# Fitting a minibinder to an actinomycete methyltransferase

The target, a class I SAM-dependent methyltransferase from Actinomycetes: MLHAEFRDPLLVAVYDAECPWTREDDFFLGVVGETPRGRVLDLGCGTGRLTLGLAAAGHVVTGVDPARASLRAARAKPGSERVTWVEGTSADLPEAAFDVAVMTSHVAQFFVTDEEFGRALADLRRALVPGGRLVFDTRDPAARRWEAWNPVDSHRQVELADGTVVTAWTEVTAVTDGAVSFTHHYALPDHQQLQSTATLRFRTEREVRAALRTAGFQVGHVYGGWNREPVGDGDGELLVIAHR

The 64-residue starting binder: MSDEEAKELLLKLADFLAAEASSNGNPAAMTITFRYKGDDGKTKVLEYDPFTEEVKLKVEEKES

Structure prediction before any mutation:
Amino acid sequence: MLHAEFRDPLLVAVYDAECPWTREDDFFLGVVGETPRGRVLDLGCGTGRLTLGLAAAGHVVTGVDPARASLRAARAKPGSERVTWVEGTSADLPEAAFDVAVMTSHVAQFFVTDEEFGRALADLRRALVPGGRLVFDTRDPAARRWEAWNPVDSHRQVELADGTVVTAWTEVTAVTDGAVSFTHHYALPDHQQLQSTATLRFRTEREVRAALRTAGFQVGHVYGGWNREPVGDGDGELLVIAHR
Amino acid sequence: MSDEEAKELLLKLADFLAAEASSNGNPAAMTITFRYKGDDGKTKVLEYDPFTEEVKLKVEEKES
Repeated sequence: MLHAEFRDPLLVAVYDAECPWTREDDFFLGVVGETPRGRVLDLGCGTGRLTLGLAAAGHVVTGVDPARASLRAARAKPGSERVTWVEGTSADLPEAAFDVAVMTSHVAQFFVTDEEFGRALADLRRALVPGGRLVFDTRDPAARRWEAWNPVDSHRQVELADGTVVTAWTEVTAVTDGAVSFTHHYALPDHQQLQSTATLRFRTEREVRAALRTAGFQVGHVYGGWNREPVGDGDGELLVIAHR
Repeated sequence: MSDEEAKELLLKLADFLAAEASSNGNPAAMTITFRYKGDDGKTKVLEYDPFTEEVKLKVEEKES
């Protein structure tokens, strides 16, 4: 029973297409690792790629995500029994339980309003011990990365494991006050259409620093890229390390 | 297609399409809708909420 075999062709395709470990994961693993064998919160853990990597590095890890489907996928992975998985949001976090909290893969951008973001930051501060660290990434609006989310540049064909070809493209539908709304379109055979939508908030460095200070964090560092470049010189990122 | 076939396809694709979007540098999506033509000839929309795993069926009204 130690041999995992994916027999559903669609599940195998989903598993194989999951984002691989990249330099972004190396950044978070390295920053978190400055606290050896820490109690680590992964807020918005998704399907647990980084979460499992943190546990494998010897941390005591709690993964929190509101999406049941994501946690089901996470719990199915090898090593997932080493992680505490919680279906929930920042509102469900225990007080003073963590040495380090992370929000990765731009999870912070899902807090569209300043009220939502401020509440999440307050919850994260309450969940961290004094001197604990918050580490997260968000896209720098100065890089205007949403401009790549257009039908021409995003146009692609995706082949499923059963040979079905899906045509995909993304379209931004609104940009207002730093909030970017978009739709992913998927055209399947026989006039079938699948769409997904979201709105993401792009905060400037100034806005991020102000929100953190209001929530009672001290900002340690903000980098612009995954090699710790200055803001504006990296990857169009704001990589934040803050302290309770 | 039948409503049951549409639900089955939506659920099989949902996690794959979210992962595919992320792997191509596109942002993660929240709510997923699947639009199809039912066996009754009506245009129908399934809405999938990955937070609750609920699937809701709606029938689109035809416009004159």

In the starting model, the binder's helix lay against target residues V158, L160, Y186 and L194. Its first strand paired with target Q193 and Q195, while binder residues 50 to 53 met target P66, A67, R68 and R72. All structures and effects here were computed, with no experimental confirmation. Each variant was built on, and compared with, the best design so far, the incumbent.

## K12->F and F34->D

These substitutions strongly disfavored predicted binding. Binder K12 had touched target L10, and F34 had rested on target Q192, Q193 and L194. The variant could not be placed reliably. Putting a charge beside a leucine may have been costly, though K12->F could share the blame.

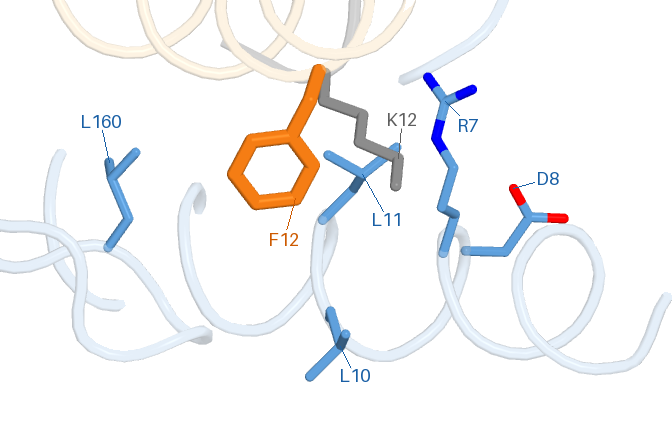
K12->F near target D8, L10 and L11, with the old side chain gray, the new one orange and target residues blue. In every panel, a dashed line is a polar contact in that particular model; a bond that most other predictions lack is treated as absent in the text.

## A21->H, M30->V and I32->Q

According to the model, this trio left binding about the same. Binder H21 still touched target H184 and added a hydrogen bond to Y186. V30 traded target A198 for F110 and a backbone hydrogen bond with T197, while Q32 settled against target S196. The new contacts brought no net gain.

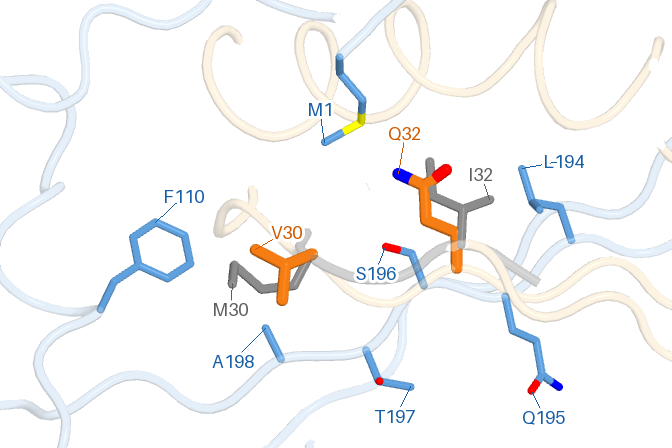
M30->V and I32->Q beside target F110 and L194 through A198.

## M1->N and T33->D

Were the binder to take on these substitutions, the expected result would be a loss of binding. Binder M1 had touched target Q192, and T33 had paired with the backbone of target Q195. No dependable pose emerged. Aspartate is a poor strand former and may have unsettled that pairing.

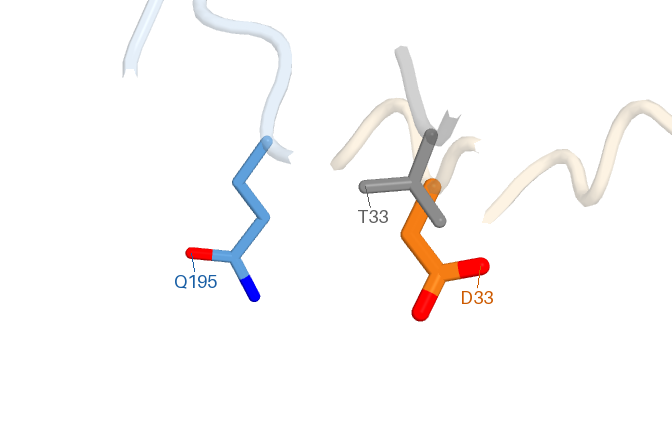
T33->D beside target Q195.

## A19->V, A28->K and Y48->E

In a word, the prediction was neutral. All three binder positions had only grazed the target. V19 now nestled against target Y15, E18 and C19, and K28 reached F110, while E48 made no lasting contact. These peripheral sites appeared to tolerate some change.

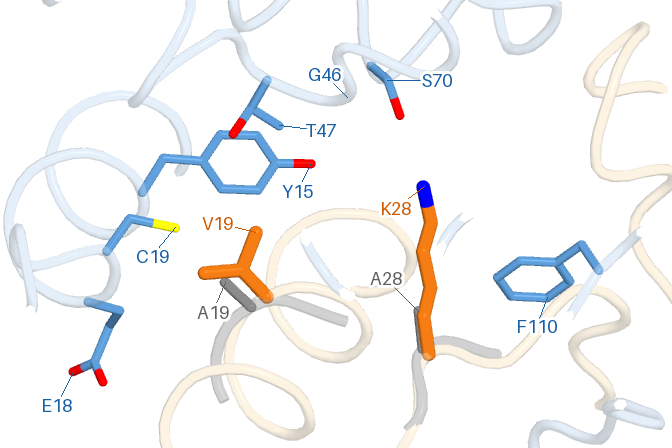
A19->V and A28->K with target Y15, E18, C19 and F110.

## P50->A and F51->K

This variant was predicted to reduce affinity, and its position on the target was uncertain. Binder P50 had formed a backbone hydrogen bond with target R68, and F51 had covered target P66 and A67. Losing proline's rigidity, or putting a charge on that nonpolar patch, could explain the drop.

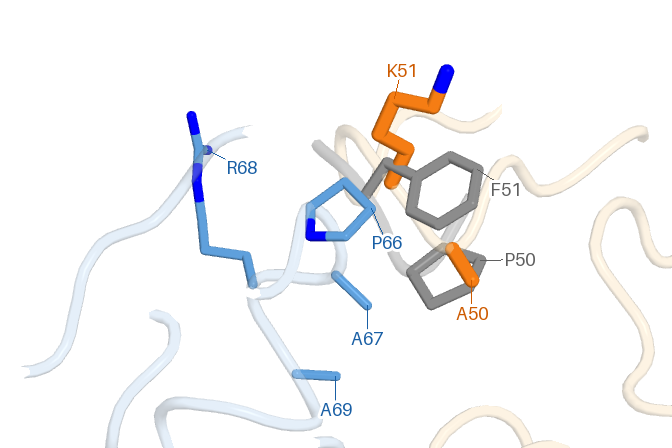
P50->A and F51->K beside target P66 through A69.

## A28->I and T52->S

These loop substitutions disfavored binding in the model. Binder A28 had brushed target F110, and T52 had a backbone-mediated hydrogen bond to target R68. With no trustworthy pose, and lysine already tolerated at 28, the contacts left the cause unclear.

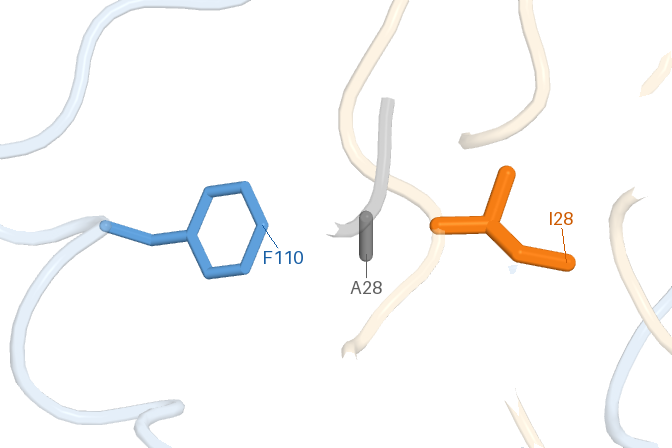
A28->I near target F110, with the variant laid onto the earlier design's pose.

## F34->I, R35->K and F51->M

According to the model, this combination sharply decreased binding and left no convincing pose. It removed the binder's aromatic rings from both target L194 and the P66/A67 patch, and altered the residue paired with target Q193. Hydrophobicity alone may not replace a flat ring, although none of the substitutions was isolated.

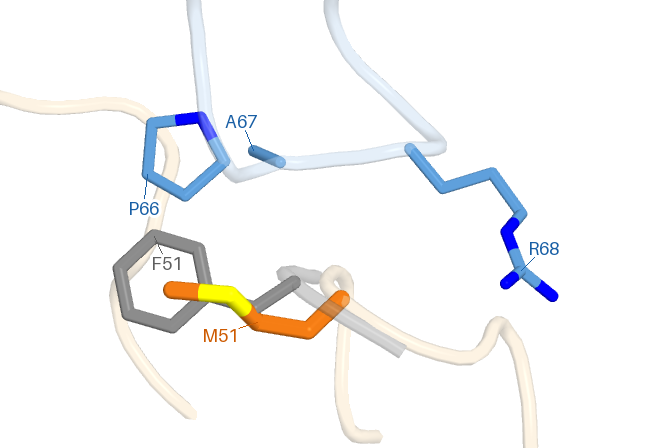
F51->M beside target P66, A67 and R68.

## Y48->A and E53->Y

With these substitutions, the binder would be expected to lose affinity. Binder Y48 had only skimmed target A69, but E53 had lain against target R68 and formed a salt bridge with R72. The variant's pose was unresolved. Removing an acid from between arginines was a plausible cause.

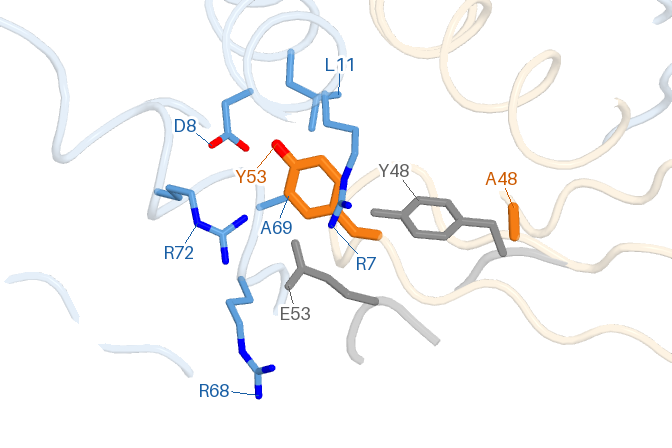
Y48->A and E53->Y near target R68, A69 and R72.

## E20->D, S22->Q and K37->P

The predicted verdict was much better, and this variant became the incumbent. Binder D20 kept the salt bridge to target R156, while its shorter side chain gave up V158 to lean on and hydrogen-bond with Y186. Positions 22 and 37 had lacked steady partners, but Q22 now hydrogen-bonded to target T47 and P37 touched H191.

Nearby, binder N24 and G25 gained backbone hydrogen bonds to target R139 and H106, respectively. The fit seemed to improve broadly, and no single substitution could claim the credit.

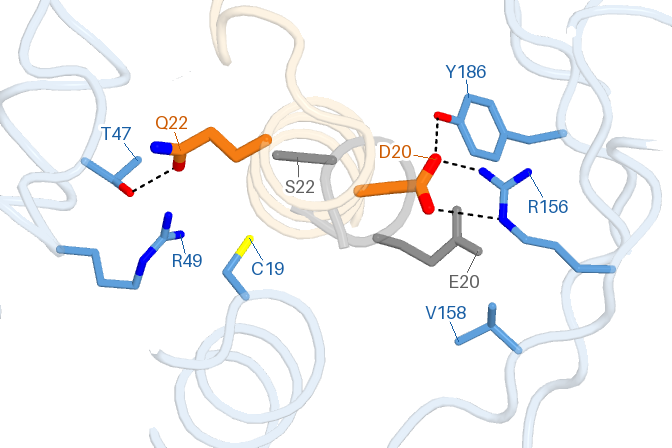
E20->D and S22->Q with target T47, R156, V158 and Y186.

## L13->E, L17->Y and R35->Y

This variant greatly reduced predicted affinity. Binder L13 had packed against target L188 and L194, whereas E13 merely grazed L160. Y17 kept target Y186 but lost L194. Y35 preserved the backbone pairing with target Q193 but dropped arginine's hydrogen bond to Q195. Disrupting the cluster of leucines probably did much of the damage.

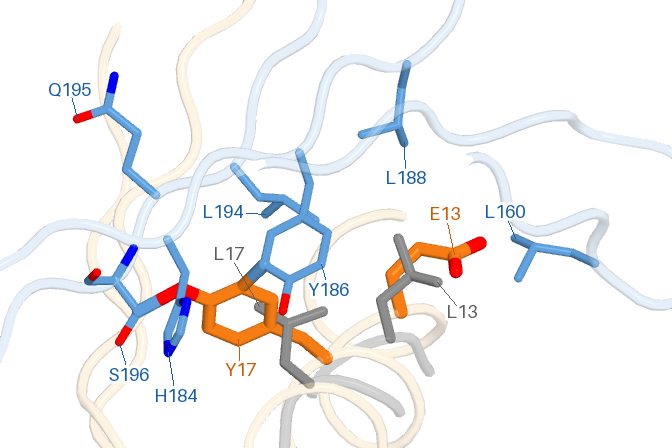
L13->E and L17->Y among target L160, Y186, L188 and L194.

## N24->Q and T33->I

These substitutions favored predicted binding and were carried into the new incumbent. Both binder positions kept their backbone hydrogen bonds, Q24 to target R139 and I33 to Q195, and binder D15 gained contact with target F6. The contacts explained little, but isoleucine suits strands, which would fit the earlier loss with aspartate at 33.

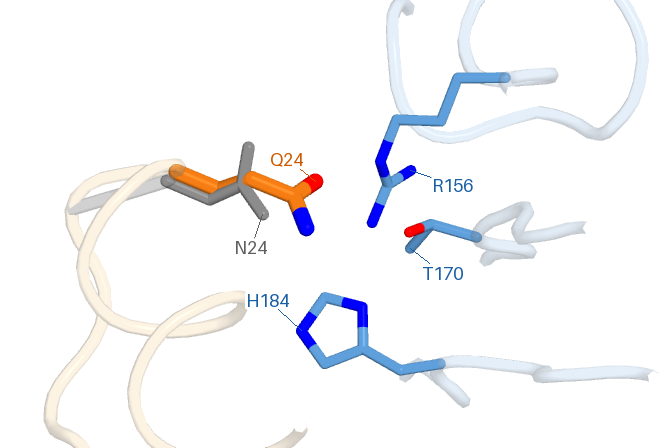
N24->Q near target R156, T170 and H184.

## I32->L and F51->Y

According to the model, this pair decreased binding. Binder L32 lost isoleucine's contact with target L194, while Y51 retained phenylalanine's contacts with target P66, A67 and R68. Binder L13 and F16 also lost some packing. Since glutamine at 32 had been tolerated earlier, the added hydroxyl at 51 remained a suspect.

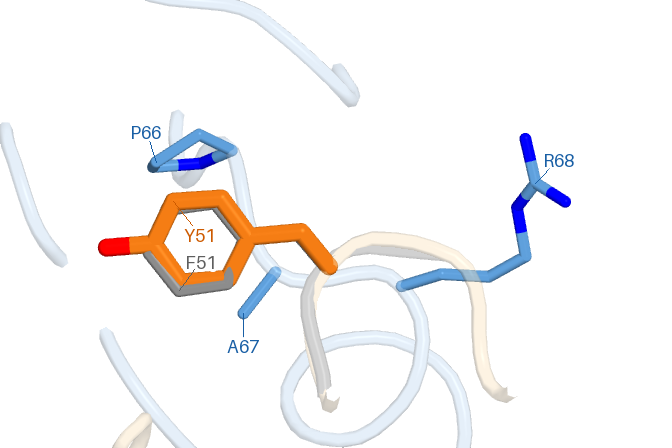
F51->Y beside target P66, A67 and R68.

## A19->Q and Y48->I

Adopting these substitutions would bring a large predicted loss of binding. Binder Q19 gave up alanine's contact with target V14, and I48 found no steady partner. Binder P50 and F51 lost backbone hydrogen bonds to target A69 and R68, respectively. Isoleucine may have shifted the neighboring loop, though glutamate at 48 had been tolerated.

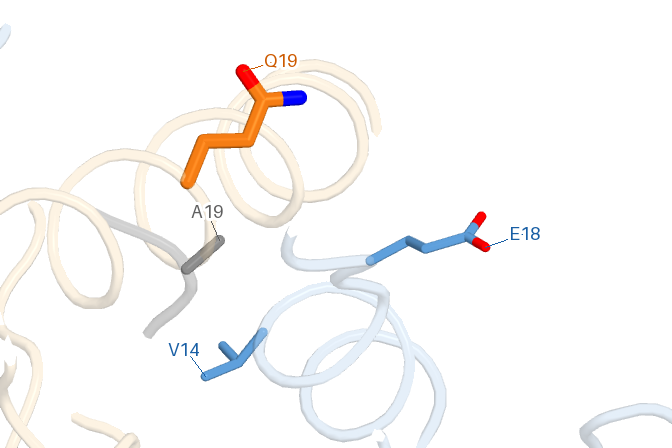
A19->Q near target V14 and E18.

## L9->Q, A19->Q and T31->S

Summed up, the computed effect was neutral. Binder Q9 turned a glancing contact into a hydrogen bond with target Q192, Q19 moved from target V14 to C19, and S31 stayed marginal. Tolerance of Q19 here pointed to Y48->I as the likelier problem in the previous variant.

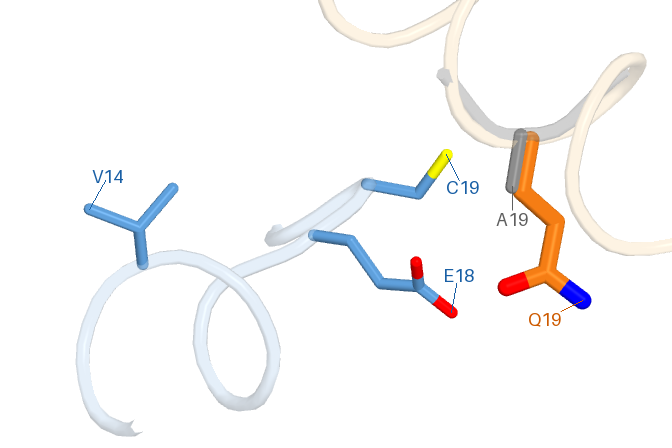
A19->Q with target V14, E18 and C19.

## A18->V, N26->F and F51->Y

This variant was strongly affinity-reducing in the model. Binder F26 packed against target W149, F182 and H184 but surrendered asparagine's hydrogen bond to R139. V18 only brushed the target, and Y51 kept its contacts. Binder L17 and M30 lost target L194 and F182, respectively, suggesting that the new bulk displaced existing packing.

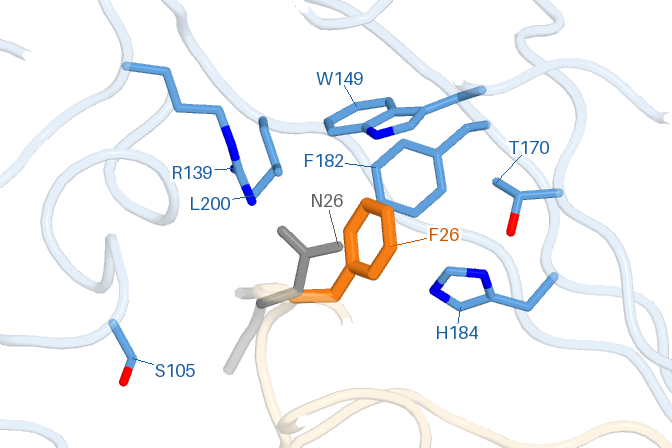
N26->F among target R139, W149, F182 and H184.

## The final design

The best design carried E20->D, S22->Q, N24->Q, T33->I and K37->P. It had a confidently modelled interface and far better predicted binding than the start.

Its sequence: MSDEEAKELLLKLADFLAADAQSQGNPAAMTIIFRYPGDDGKTKVLEYDPFTEEVKLKVEEKES

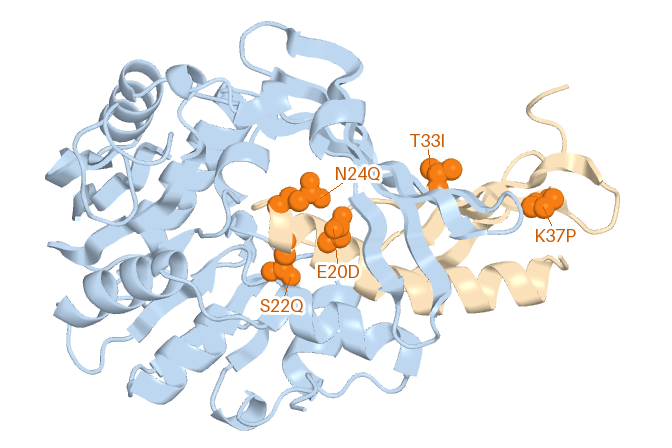
The final complex, with the target pale blue, the binder pale orange and side chains that differ from the start as orange spheres.

## What this target wants

Although substitutions were always tested in groups, the predictions favor a nonpolar core, with binder L13, F16, L17 and F34 covering the surface formed by target V158, L160, Y186, L188 and L194. Beside it, they favor strand-forming residues such as I33 where the binder's backbone pairs with target Q193 and Q195.

Around that core, the favored pattern puts acids against arginines, binder D20 at target R156 and E53 at R72. It also keeps a small polar N26 near target R139, and P50 and F51 at target P66 through A69. Binder positions 19 and 31 appear more forgiving.

The predictions argue against charges at binder positions 13, 33 and 34, and against a bulky ring at 26. Every variant that replaced F34 or F51 also fared worse in the model, even when the replacement was chemically similar.